The binder covered a largely hydrophobic surface on a response regulator from Cystobacterineae: one face of a helix edged with acidic residues, a neighbouring stretch containing proline and leucine, and a loop bearing a tyrosine. All structures and binding outcomes here were predicted from models, not measured.

Target sequence: MARASWPCAEPERRSEAVAPRRILLVEDNVDILEAMRELLEEMGHLVEVSSDGVEGANRLLELRPDVALVDIGLPGIDGYEVARRVRSAPGGDDFYLIALTGYGGSETKAKVLAAGFDVHMVKPLSLSDLPRLVEQSRPAR

Starting minibinder: MSEEEFEKLSPEEKETVREMYKNYGETAEEIRRFIRERKFSRKVVRLGLKLILKYYRADAEKYGASEELRRIFKIYQRLLEEVEKEQ

Each design was built on the best one so far, called the reference, and compared with it. Replaced residues always belong to the binder, and the partners they touched belong to the target.

## Design 1

Val44 to Ala and Leu51 to Thr shortened side chains that lay against Glu42 and Met43, and Ala35 and Met36, respectively. Under these replacements, predicted binding was worse. Thr51 kept both partners, but Ala44 only grazed the target, suggesting that too little hydrophobic surface was buried. The starting design remained the reference.

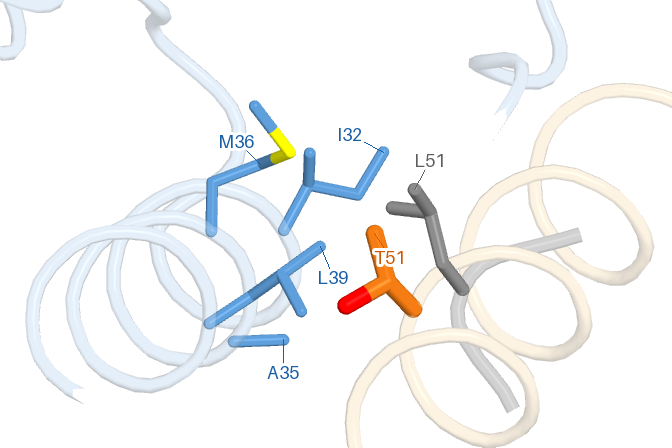
Leu51 to Thr near target Ala35 and Met36, with the old side chain gray, the new one orange and target residues blue. Here and below, any dashes link polar atoms that lie close in one sampled model; some don't hold up in repeat predictions, and the text doesn't count them.

## Design 2

Tyr24 to Thr, Phe40 to Tyr and Lys54 to Pro altered residues touching Pro124, Leu127 and the patch of Asp31, Ile32 and Ala35, respectively. The combination badly hurt predicted binding and was dropped. No reliable binding arrangement emerged, so contacts offered no explanation, though proline may have disrupted the binder's third helix.

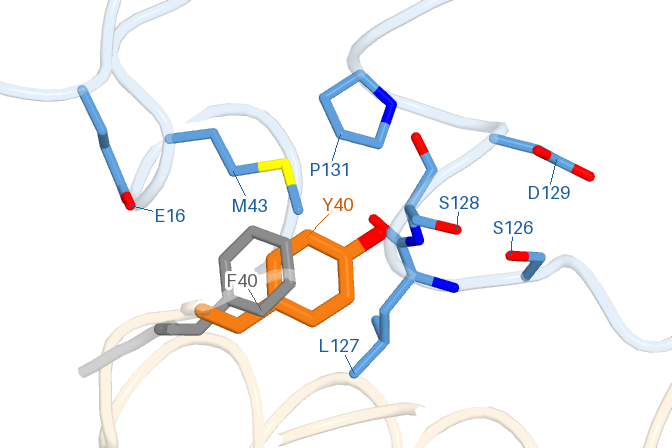
Phe40 to Tyr, laid onto the earlier pose, near target Leu127 and Pro131.

## Design 3

Glu19 to Asn, Lys54 to Tyr and Tyr55 to Ala came next. Glu19 had touched Tyr103, Lys54 the Ile32 patch, and Tyr55 Ile32, Lys123 and Pro124. With these applied, computed binding fell sharply, and the reference stood. The binder shifted, and although Tyr54 held its patch, Asn19 lost steady contact and Ala55 reached only Pro124. Alanine was perhaps too small there.

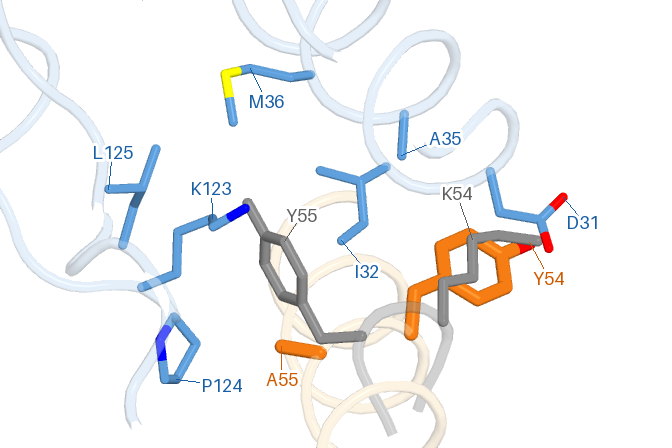
Tyr55 to Ala and Lys54 to Tyr near target Ile32 and Pro124.

## Design 4

Lys43 to Arg altered a salt bridge partner of Glu42, while Tyr55 to Gln removed the ring between Ile32 and Pro124. The variant's predicted binding was essentially unchanged, and it was not kept. Arg43 paired with both Glu38 and Glu42, possibly offsetting losses that included position 55's contact with Lys123.

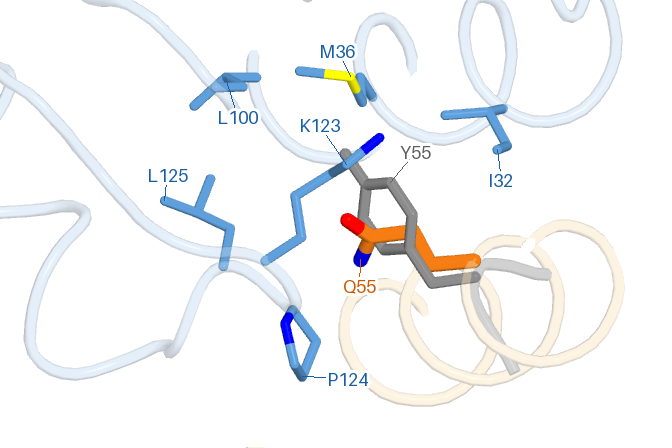
Tyr55 to Gln near target Ile32, Lys123 and Pro124.

## Design 5

This design combined Tyr24 to Asp, Phe34 to Trp and Val45 to Ile. Tyr24 had rested on Pro124 and Phe34 on Leu127 and Ser128, while Val45 skimmed Leu127. Under these replacements, modelled binding was worse, so they were dropped. Trp34 and Ile45 kept those partners, but Asp24 disengaged and the binder moved. Its Glu30 lost hydrogen bonds to Ser126 and Ser128, which probably contributed.

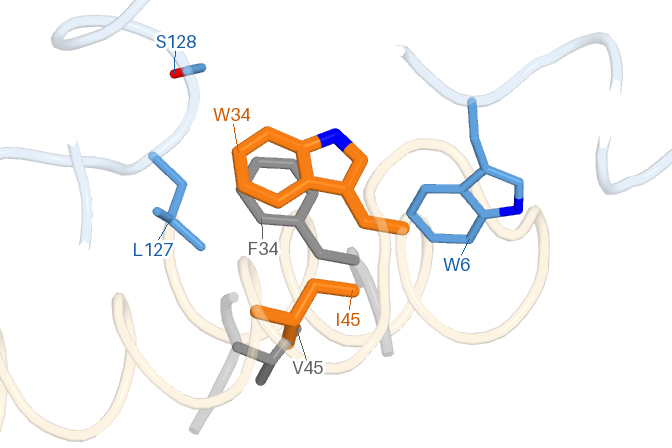
Phe34 to Trp and Val45 to Ile near target Leu127 and Ser128.

## Design 6

Lys39 to Arg and Phe40 to Met altered loop residues beside Ser128 and Leu127, and Leu51 to Arg a side chain covering Ala35 and Met36. The change greatly hurt predicted binding and was discarded. The binder could not be placed reliably, plausibly because arginine brought a charge into a hydrophobic site.

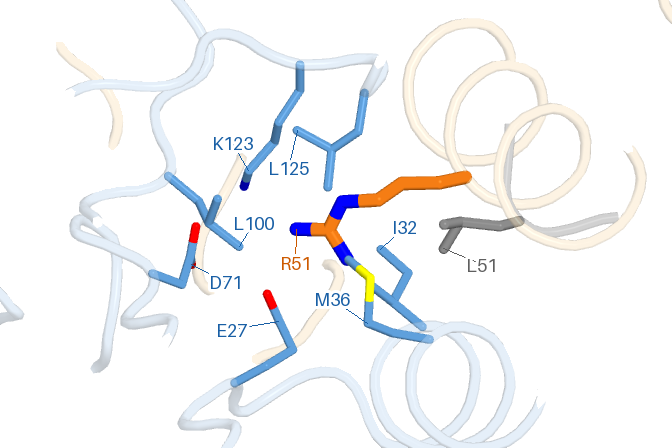
Leu51 to Arg, laid onto the earlier pose, near target Ile32, Met36 and Leu125.

## Design 7

Lys43 to His, Leu47 to Lys and Tyr55 to Met replaced the partner of Glu42, a leucine over Leu39 and the ring beside Pro124. With these applied, predicted binding stayed about flat, leaving the reference in place. Lys47 took over the salt bridge to Glu42 while still covering Leu39, and Met55 added Leu125 to the tyrosine's contacts. Long, flexible side chains apparently substituted adequately.

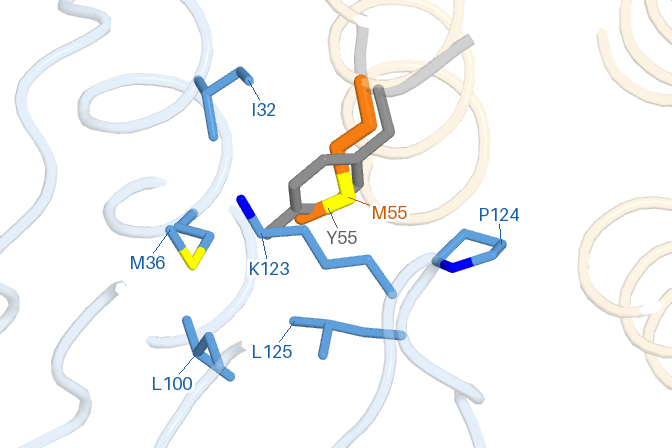
Tyr55 to Met near target Ile32, Pro124 and Leu125.

## Design 8

Gly48 to Ala added a methyl group where the binder had scarcely reached Leu39 and Leu127, and Tyr55 to Met again replaced the ring beside Pro124. The variant's predicted binding was improved, and it became the reference. Ala48 nestled against both leucines, Met55 kept the tyrosine's partners, and binder Leu51 gained Ile32. Filling a small hydrophobic gap may have helped, though neither replacement was tested alone.

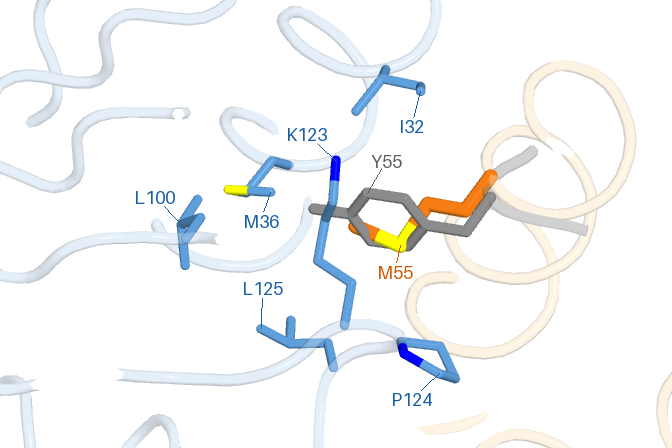
Tyr55 to Met near target Ile32, Lys123 and Pro124.

## Design 9

Thr27 to Phe enlarged a residue on Pro124, and Leu47 to Arg one on Glu38, Leu39 and Glu42. Under this pair, computed binding was far worse, and neither was kept. The binder shifted, Phe27 added Ser126, and Arg47 left Leu39 while forming a salt bridge with Glu38. Since lysine had been tolerated at 47, shape or bulk seemed a likelier cause than charge alone.

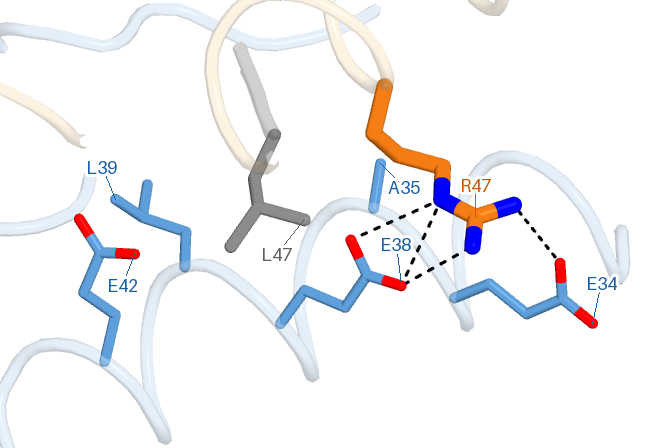
Leu47 to Arg near target Glu38, Leu39 and Glu42.

## Design 10

Glu19 to Arg, Lys43 to Glu and Lys54 to Phe followed. Glu19 had touched Tyr103 and the Gly104 backbone, Lys43 had paired with Glu42, and Lys54 had met Asp31 and Ala35. The change helped predicted binding and gave a new reference. Phe54 added Ile32, while Arg19 stayed on Tyr103, joined by binder Met20 and Asn23. The extra packing presumably outweighed any repulsion between binder Glu43 and target Glu42.

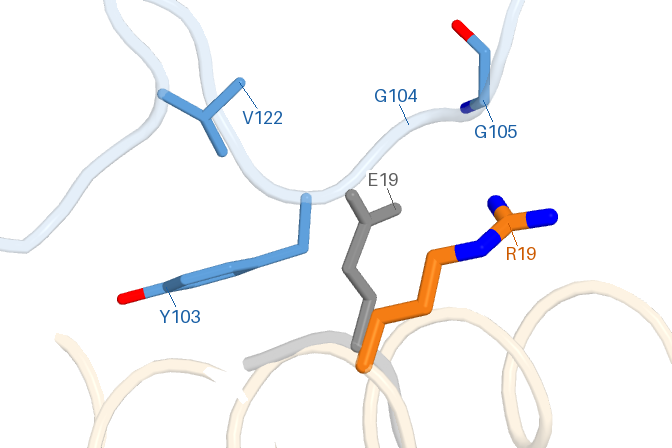
Glu19 to Arg near target Tyr103 and Gly104.

## Design 11

Ala48 to Phe, Phe54 to Asn and Met55 to Ile altered contacts with the Leu39 and Leu127 pair, the Ile32 patch and Pro124, respectively. With these applied, predicted binding went down, and the reference stood. Phe48 and Ile55 both reached Leu125, but binder Leu51 and Ile52 lost it, and Asn54 lost Ala35. The new packing may simply have displaced better contacts.

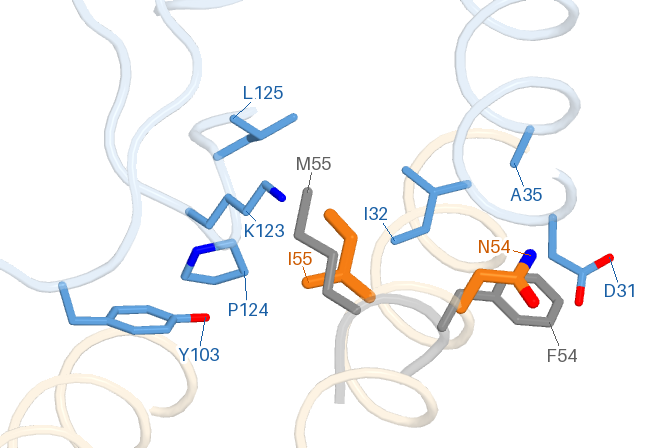
Met55 to Ile and Phe54 to Asn near target Ile32, Ala35 and Pro124.

## Design 12

Phe34 to Asn removed a ring on Leu127 and Ser128, Lys50 to Ser a salt bridge with Glu38, and Tyr63 to Ser a ring grazing Tyr103. The variant's modelled binding was impaired, and it was dropped. Asn34 and Ser63 made only glancing contact and Ser50 nothing steady, while binder Asp59 lost its hydrogen bond to Tyr103. Uncovering target Leu127 was one likely cost.

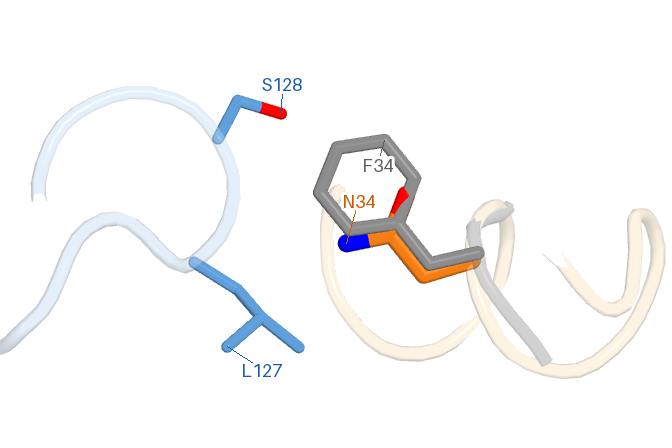
Phe34 to Asn near target Leu127 and Ser128.

## Design 13

Asn23 to Arg, Thr27 to Val and Phe34 to Leu came together. Asn23 had touched Tyr103 and the Lys123 backbone, Thr27 Pro124, and Phe34 Leu127 and Ser128. Under these replacements, predicted binding was largely unaffected, and none was kept. Arg23 hydrogen-bonded to the Val122 and Pro124 backbones, perhaps compensating for looser packing by Val27, while Leu34 still covered Leu127.

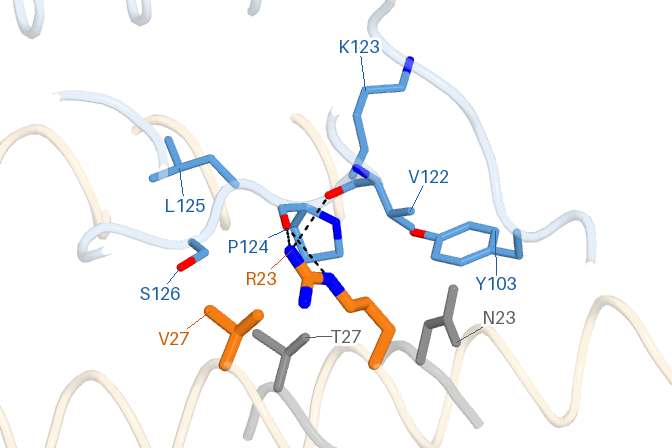
Asn23 to Arg and Thr27 to Val near target Val122 and Pro124.

## Design 14

Thr27 to Phe, Ala48 to Ile and Phe54 to Arg altered residues on Pro124, the Leu39 and Leu127 pair and the Ile32 patch. The change hurt computed binding and was discarded. Phe27 spread as far as Ser128, but Ile48 lost Leu127 and Arg54 lost Ile32. The binder shifted, possibly pushed by the added bulk.

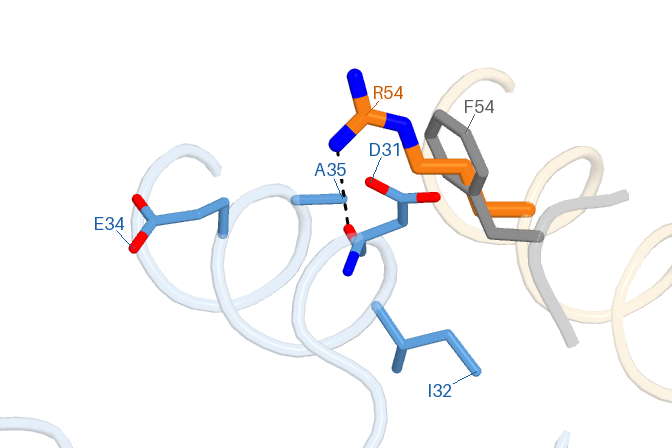
Phe54 to Arg near target Asp31, Ile32 and Ala35.

## Design 15

Asn23 to Arg, beside Tyr103 and Lys123, was paired with Val44 to Ile, on Met43. With both applied, predicted binding stayed roughly level, and the reference remained. Arg23 again bonded to the Val122 and Pro124 backbones, and Ile44 added Glu42. Exchanging backbone partners apparently brought little net gain.

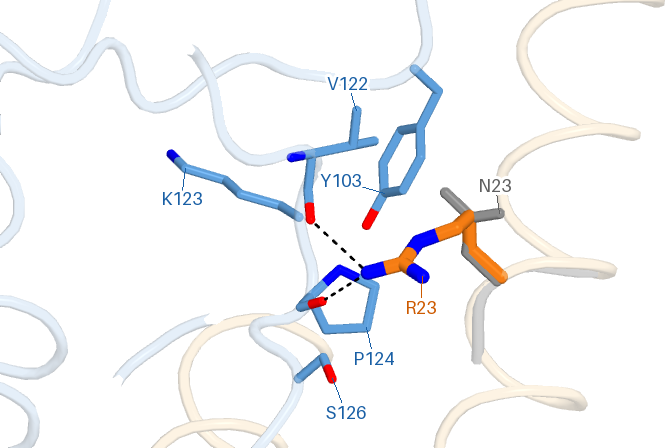
Asn23 to Arg near target Tyr103, Val122 and Pro124.

## Design 16

Arg19 to Gln, Glu43 to Asp and Lys50 to Tyr altered the partners of Tyr103, Glu42 and Glu38, respectively. The variant's expected binding was about unchanged, and it was not adopted. Gln19 and Asp43 kept their contacts, while Tyr50 had no steady partner. A new salt bridge from binder Arg57 to target Asp31 may have offset the one lost.

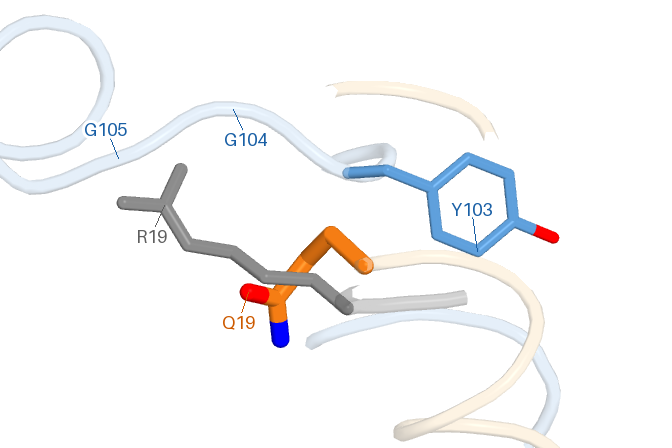
Arg19 to Gln near target Tyr103 and Gly104.

## Design 17

Met20 to Ser, Lys50 to Asn and Phe54 to Gly shrank residues touching Tyr103, Glu38 and the Ile32 patch. Under these replacements, predicted binding was far worse, and they were dropped. Ser20 bonded to the Lys123 backbone, but Asn50 disengaged and Gly54 hardly reached Ile32. The binder slid, taking its Thr16, Arg19 and Asn23 off Tyr103. Lost packing and glycine's poor helix-forming tendency were plausible causes.

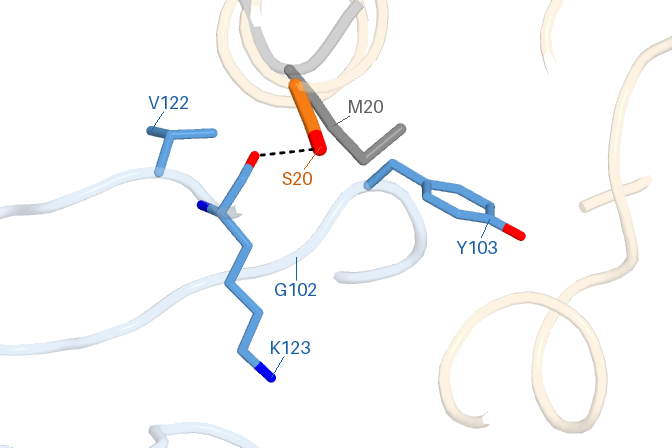
Met20 to Ser near target Tyr103 and Lys123, with the old binder laid onto the new pose.

## Design 18

Thr27 to Ile and Phe54 to Tyr altered contacts with Pro124 and the Ile32 patch, and Asp59 to Glu lengthened a hydrogen bond partner of Tyr103. The change hurt predicted binding and was not kept. Ile27 added Ser126, but Tyr54 lost Ile32, Glu59 left Tyr103, and binder Leu51 and Ile52 lost Leu125. Even these modest enlargements seemed to disturb the fit.

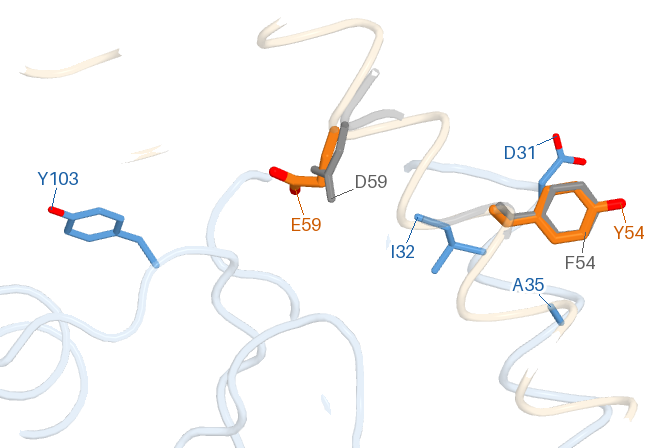
Phe54 to Tyr and Asp59 to Glu near target Ile32 and Tyr103.

## What the predictions favored

Design 10 was the best overall, with better predicted binding than the start. It carried Glu19 to Arg, Lys43 to Glu, Gly48 to Ala, Lys54 to Phe and Tyr55 to Met.

Final sequence: MSEEEFEKLSPEEKETVRRMYKNYGETAEEIRRFIRERKFSREVVRLALKLILFMYRADAEKYGASEELRRIFKIYQRLLEEVEKEQ

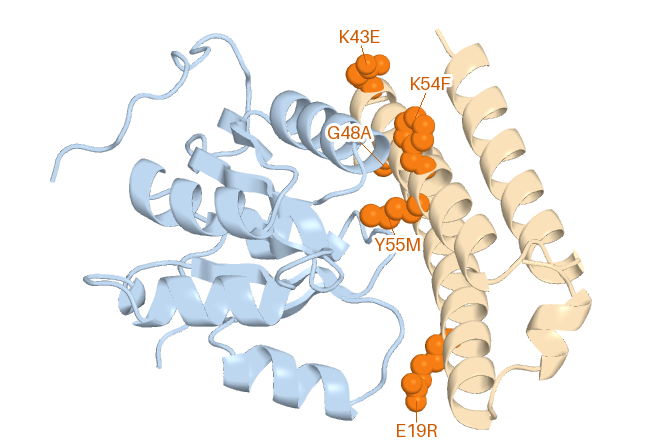
The final complex, with the target pale blue, the binder pale orange and side chains that differ from the start as orange spheres.

Because replacements came in groups, preferences at single positions remain inferences. The predictions favored a hydrophobic face on the binder's third helix: Val44 on target Met43, Leu47 on Leu39, a small Ala48 between Leu39 and Leu127, and Leu51, Phe54 and Met55 around Ile32. They also favored binder Phe40 and a phenylalanine or leucine at 34 over target Leu127, a compact residue at 27 near Pro124, and hydrogen bonds from binder Glu30 to target Ser126 and Ser128 and from binder Asp59 to target Tyr103.

Binder positions 19, 23 and 43 accepted varied polar side chains, and extra salt bridges brought no dependable gain. The predictions argued against bulk at 27 or 48, tryptophan or asparagine at 34, polar residues at 51, proline or glycine at 54, and trimming 44 or 55 to alanine.